User: The target is a methanol metabolism-related c-type cytochrome: MKAAVPLLAFATFFATAALAQDKPNVEAVNTDGVRWFNSDETPTYKIAEDGTIDWPTFSGYRRYHAECHVCHGPDGEGSSYAPALKNSALRMDYYDFYAVVADGRQKVGQAENQVMPAFGANPNVMCYLDDIYTYLRARGTDGVPRGRPAKKEAKSEAYAEAEKSCMGGS

The starting minibinder is: MEEKIIEFLKSLSREELIRMGKGMGWKIIMELLEDIDEDDDEIYDKAEENVSKKVENFSIDELEEQLFLYFKDLFQ

Computed backbone of the complex, before any changes:
């Protein structure tokens, strides 16, 4: 009887540890040749065993710093006046994240009010928003460390064609 | 809106102004180098390093002036 209790406690400990590990849905399971997608068909990152990241995620790193960094801080870490987007990208539903960026957000009557501009008419943001999203999720899971990613895939022809099409092409 | 931008910028420390200034630097780098070769890591790394060092040497007044223009354009 006493030996069974310690075994049950160990099993409970293992089960509790497994249940305490809340893992966001970031596994890349599908691709359209341009980007990777998770089981919910939401954009996600793909990191090789040697640390090489997919091109869209590296694109997201560059576009985040060009378009978001001023307000949201380096590497998705947040600032005194704008939230850490690495956490927001893991917490928010993809469509809610997309809508906030496209439509903006204006809070009034709060001491910590921020104004998030609407980027919906800005192709430098919208054509790369999926890339920014995957980069931020990779930051949030610690899949990509702070700073410039050390290794990246080359840009595919399919990605280059999609990019040109969105940005107004050749 | 300009009064709120000025008040906000005046509330920031030098370290916060520098961090924001580096963000502006990234946008400039992307605009200048986008048409040349966006896959050339060496060009981007050197540009980022040079901009970062330049921003770190700005005075508070210079940082506030540049960030004011950035935010004014951003919010129109």
């Amino acid at each position: 009887m006493k030996a069974a209790v310690p075994l049950l406690a160990f099993a409970t400990f293992f089960a509790t540890a497994a249940l305490a590990q809340d893992k966001p849905n970031v596994e890349a399971v599908n691709t359209d040749g341009v980007r990777w997608f998770n089981s919910d068909e939401t954009p996600t990152y793909k990191i090789a065993e040697d640390g090489t990241i997919d091109w869209p995620t590296f694109s997201g790193y560059r576009r985040y710093h060009a378009e978001c960094h001023v307000c949201h801080g380096p590497d998705g870490e947040g600032s005194s006046y704008a939230p850490a987007l690495k956490n927001s990208a893991l917490r928010m539903d993809y469509y809610d994240f997309y809508a906030v960026v496209a439509d903006g957000r204006q809070k009034v009557g709060q001491a910590e009010n921020q104004v998030m501009p609407a980027f919906g008419a800005n192709p430098n943001v919208m054509c790369y928003l999926d890339d920014i999203y995957t980069y931020l999720r990779a930051r949030g899971t610690d899949g990509v460390p702070r700073g410039r990613p050390a290794k990246k895939e080359a840009k595919s022809e399919a990605y280059a064609e999609a990019e040109k099409s969105c940005m107004g092409g050749s | 809106m300009e009064e709120k931008i000025i008040e906000f910028l005046k509330s920031l420390s030098r370290e916060e102004l520098i961090r924001m200034g580096k963000g502006m630097g990234w946008k400039i780098i992307m605009e200048l180098l986008e048409d040349i070769d966006e896959d050339d890591d060496e060009i981007y790394d050197k540009a980022e390093e040079n901009v970062s060092k330049k921003v770190e040497n700005f005075s508070i007044d210079e940082l506030e002036e540049q960030l004011f223009l950035y935010f004014k354009d951003l919010f129109q």

Where do they meet?

Advisor: Binder helix 2 lies along the target's Arg62 to Val70 stretch. Helix 4 covers target Val70, Cys71, Val115, Pro117 and Phe119, while acidic binder residues face Arg62, Arg63, Arg148, Lys152 and Lys155. All structures and binding effects here are computed, not measured.

User: Binder Met30 rests against target Arg62, Arg63 and Ala66, and Leu67 grazes target Val70. How does M30A/L67E rank against the start?

Advisor: The start is predicted to bind far more strongly. The variant has no reliable placement. Lost packing or a charge beside hydrophobic Val70 could be responsible.

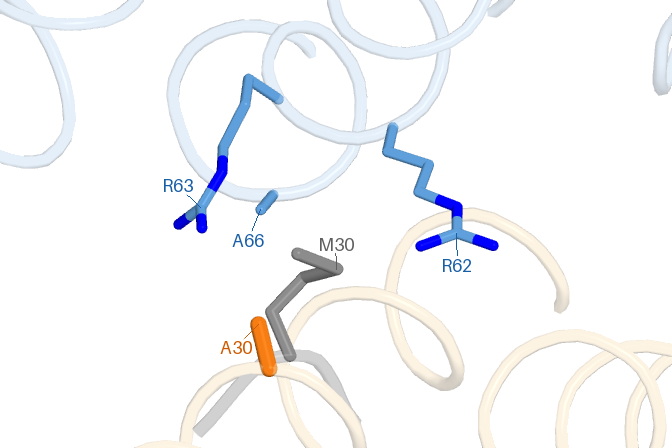
M30A near target Arg62, Arg63 and Ala66, with the old side chain gray, the new one orange and target residues blue. These views use one predicted model apiece and draw its polar contacts as dashes; the discussion ignores those that don't recur across predictions.

User: How would you rate W26R/D41I? Trp26 leans on target His65, and Asp41 pairs with target Arg148 and Lys152.

Advisor: Very harmful, the prediction suggests, with no convincing complex. Adding a positive charge and removing a negative one may both suit this basic surface poorly.

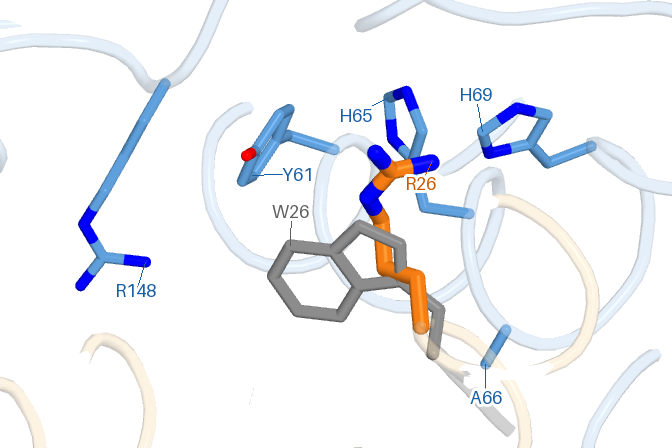
W26R, overlaid on the earlier design's pose, with target Tyr61, His65, Ala66, His69 and Arg148.

User: Which way does binding move with D35K/F75Y? Asp35 has no lasting contact, and Phe75 sits against target Val115 and Pro117.

Advisor: Upward in the model, making this the baseline. Tyr75 keeps that packing and hydrogen-bonds to target Tyr81 and the Val115 backbone, while Lys35 stays unengaged. The hydroxyl may help, but neither mutation is isolated.

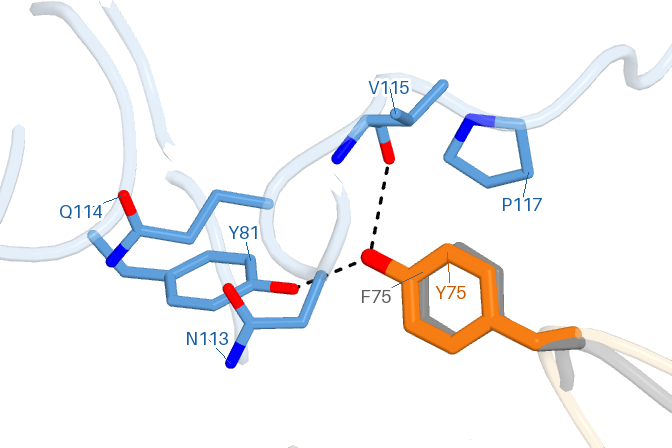
F75Y with target Tyr81, Asn113, Gln114, Val115 and Pro117.

User: Leu74 nestles against target Pro117 and Phe119. Which binds more strongly, L74M or the baseline?

Advisor: The baseline, by prediction. Met74 touches only Pro117, and binder Tyr75 loses its hydrogen bond to target Tyr81. Branched leucine probably fits this patch better than flexible methionine.

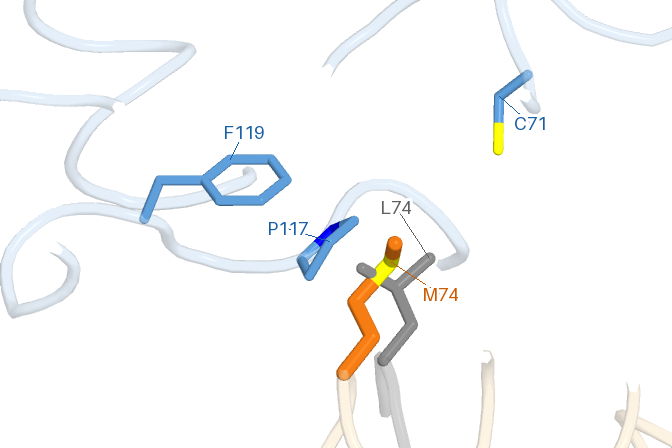
L74M with target Cys71, Pro117 and Phe119.

User: What about R19W/G23H? Arg19 meets target Pro74 and hydrogen-bonds through its backbone to His69. Gly23 skims target His65, His69 and Val70.

Advisor: Most likely very harmful, as the model finds no dependable pose. A ring replacing glycine could crowd the target helix, though Trp19 may also contribute.

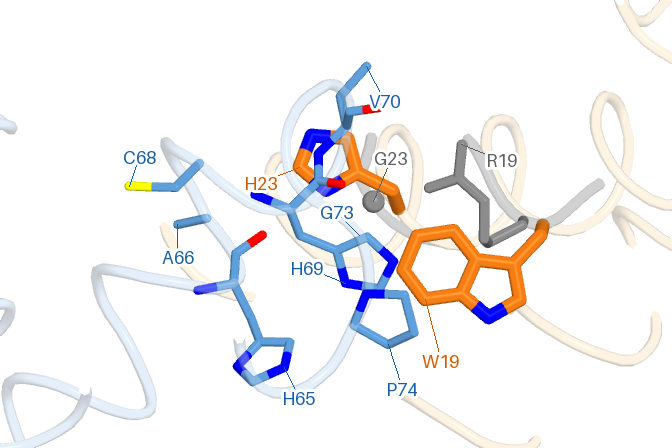
R19W/G23H, overlaid on the earlier design's pose, with target His65, Ala66, Cys68, His69, Val70, Gly73 and Pro74.

User: Where does R19E/Y75F take binding? It changes that same arginine and removes the hydroxyl reaching target Tyr81 and Val115.

Advisor: Nowhere; predicted binding stays about flat, so the baseline holds. Glu19 hydrogen-bonds to target His69 and touches Pro74, while Phe75 keeps its packing without the hydrogen bonds. The hydroxyl seems dispensable, unless the mutations offset each other.

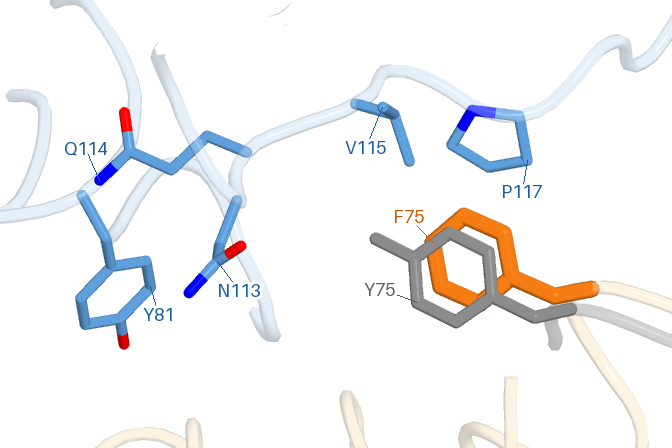
Y75F with target Tyr81, Asn113, Gln114, Val115 and Pro117.

User: How does L74W, at the contact with target Pro117 and Phe119, compare with the baseline?

Advisor: The baseline is expected to bind more strongly. Trp74 keeps both partners and adds target Val70 and Cys71, but binder Phe71 and Tyr75 lose their hold on target Tyr81. The larger ring may displace its neighbours.

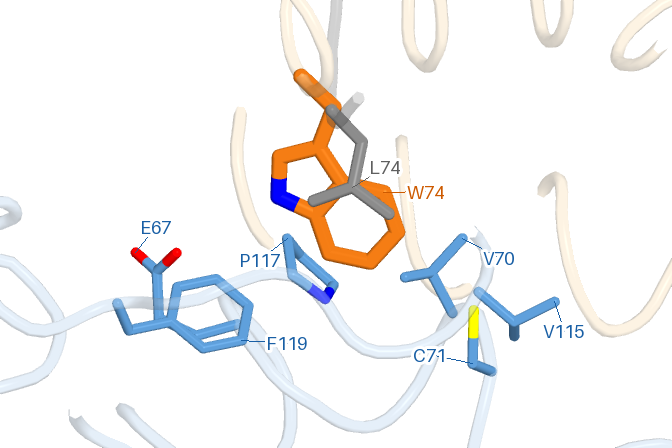
L74W with target Glu67, Val70, Cys71, Val115, Pro117 and Phe119.

User: Glu34 forms a salt bridge with target Arg63, close to the like-charged Glu163. How do you rate E34D?

Advisor: Highly beneficial, by prediction, and it becomes the baseline. Asp34 has the same neighbours, so its own contacts don't explain the gain. The shorter side chain may reseat helix 2, where Arg19 makes new hydrogen bonds to target His69 and the Val70 backbone.

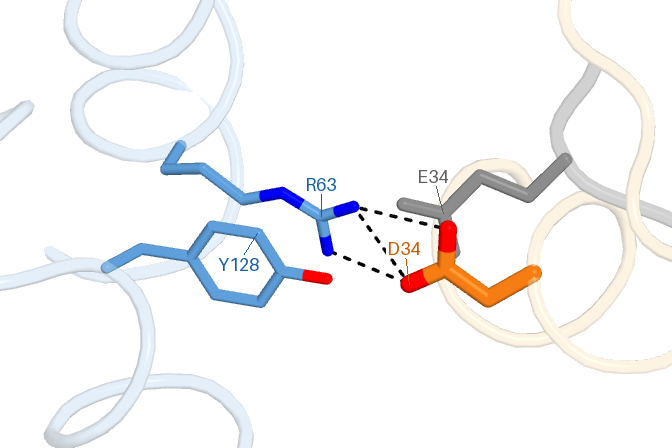
E34D with target Arg63 and Tyr128.

User: Which direction does I6R/W26M go? Ile6 has no regular partner, and Trp26 now lies against target His65 and His69.

Advisor: Computed binding stays roughly level, and the baseline remains. Arg6 makes no lasting contact, Met26 only brushes target His65 and Ala66, and binder Arg19 loses its new hydrogen bonds. Neither those bonds nor the tryptophan ring appears essential.

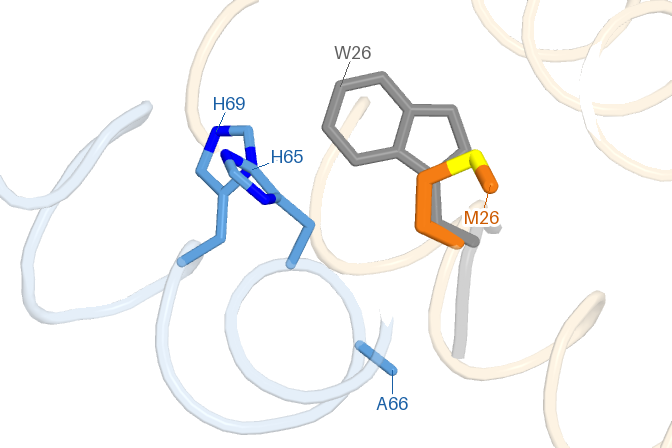
W26M with target His65, Ala66 and His69.

User: Met24 just reaches target Val70, and Glu48 has no steady partner. How does M24V/E48Q rank?

Advisor: The variant appears stronger in the prediction and takes over as the baseline. Val24 still grazes target Val70, and Gln48 lightly touches target Tyr61. These faint contacts neither explain the gain nor show which mutation matters.

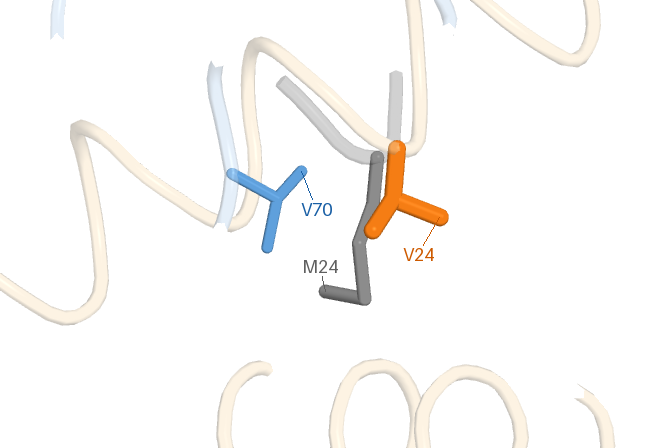
M24V with target Val70.

User: How would you rate L74G, again opposite target Pro117 and Phe119?

Advisor: Very harmful, according to the model. Gly74 loses both contacts, binder Phe71 leaves target Val70, and Tyr75 stops packing against target Val115. Glycine probably leaves a hole and may loosen helix 4.

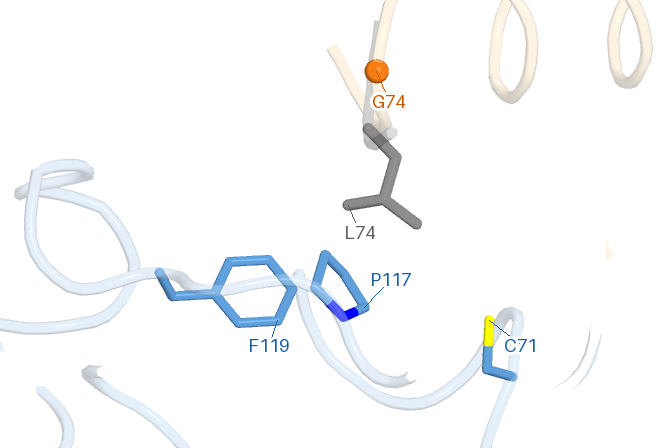
L74G with target Cys71, Pro117 and Phe119.

User: Where does binding go with I6K/R19D? Ile6 is unengaged, while Arg19 hydrogen-bonds to target His69 and Val70 and lies against His69 and Pro74.

Advisor: It is predicted to stay about flat, leaving the baseline in place. Lys6 finds no partner. Asp19 hydrogen-bonds to target His69 but gives up the other contacts, suggesting that this position accepts either charge.

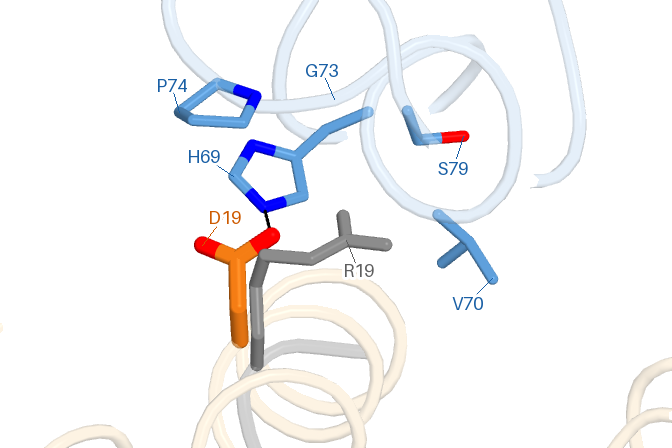
R19D with target His69, Val70, Gly73, Pro74 and Ser79.

User: How does R19D/K22F rank? It pairs that same swap with a change at Lys22, which has no stable contact.

Advisor: They look equivalent in the model, so the baseline stands. Asp19 touches target Pro74 and hydrogen-bonds through its backbone to His69. Phe22 only skims His69, probably burying too little surface to matter.

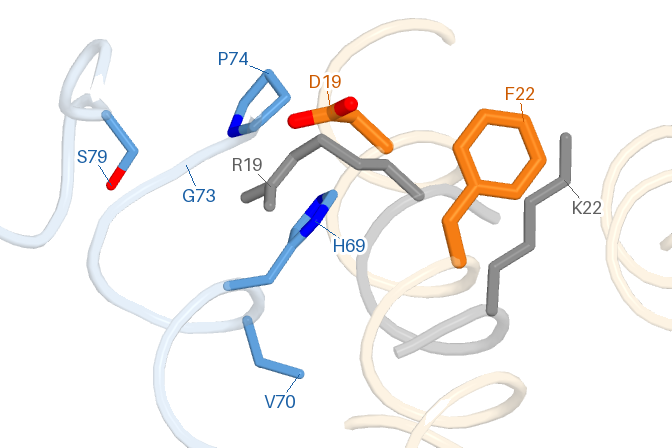
R19D/K22F with target His69, Val70, Gly73, Pro74 and Ser79.

User: Asp41 now bridges to target Arg62 and Lys152, and binder Tyr70 rests on target Val70. What is your rating of D41Q/Y70G?

Advisor: Most likely very harmful, since no credible complex is predicted. Glutamine lacks the charge for salt bridges, and glycine removes the aromatic cover over target Val70. Either loss could be decisive.

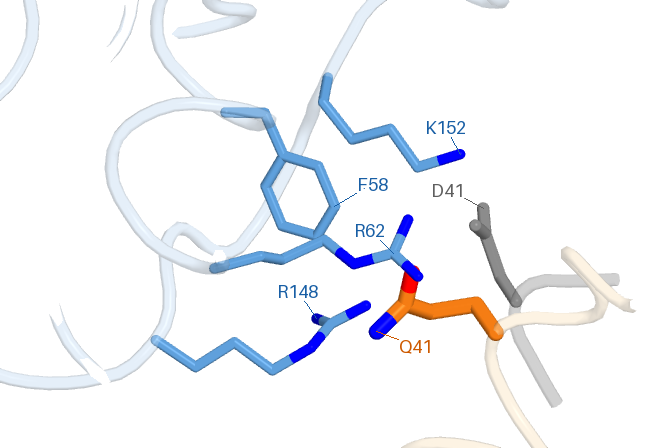
D41Q with target Phe58, Arg62, Arg148 and Lys152.

User: Leu33 has no persistent target contact. Which way does L33F move binding?

Advisor: Predicted binding hardly moves, and the baseline is kept. Phe33 makes no steady contact either, so the added bulk likely has nothing on the target to grip.

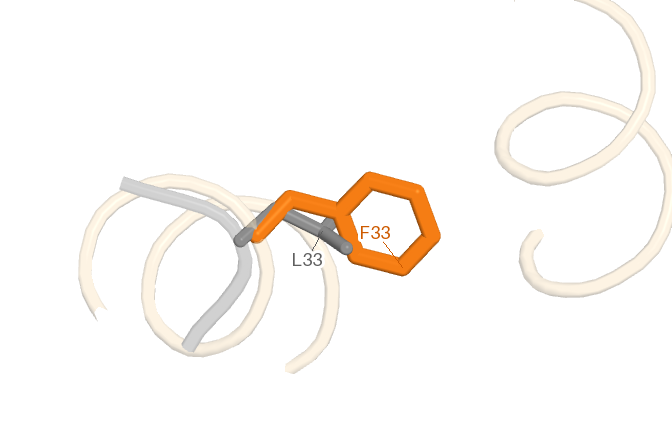
L33F, with no target residue close enough to be drawn.

User: Which design is best overall?

Advisor: The one carrying M24V/E34D/D35K/E48Q/F75Y, with a confidently modelled interface and much stronger predicted binding than the start: MEEKIIEFLKSLSREELIRMGKGVGWKIIMELLDKIDEDDDEIYDKAQENVSKKVENFSIDELEEQLFLYFKDLYQ

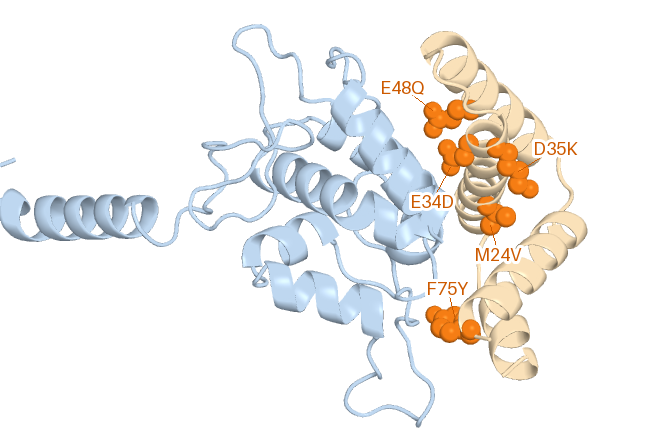
The whole final complex, with the target pale blue, the binder pale orange and side chains that differ from the start as orange spheres.

User: What does this target want from a binder?

Advisor: The predictions favor hydrophobic cover from helix 4 and acidic side chains opposite the target's basic patch. The clearest preferences are leucine at binder position 74, against target Pro117 and Phe119, and aspartate over glutamate at 34, facing target Arg63. Binder Tyr70 and Phe71 cover target Val70, and either tyrosine or phenylalanine at 75 suits target Val115 and Pro117.

They also favor keeping binder Gly23, Met30, Asp41, Leu67 and Tyr70, and carrying Val24 with Gln48, though all that evidence comes from paired mutations. Position 19 accepts arginine or an acid beside target His69, 26 accepts tryptophan or methionine, and 6, 22 and 33 seem tolerant.

Avoid methionine, tryptophan and especially glycine at 74. Be wary of bulk at 23, arginine at 26, charge at 67 and losing the acid at 41, since each occurs in a design with no reliable predicted pose.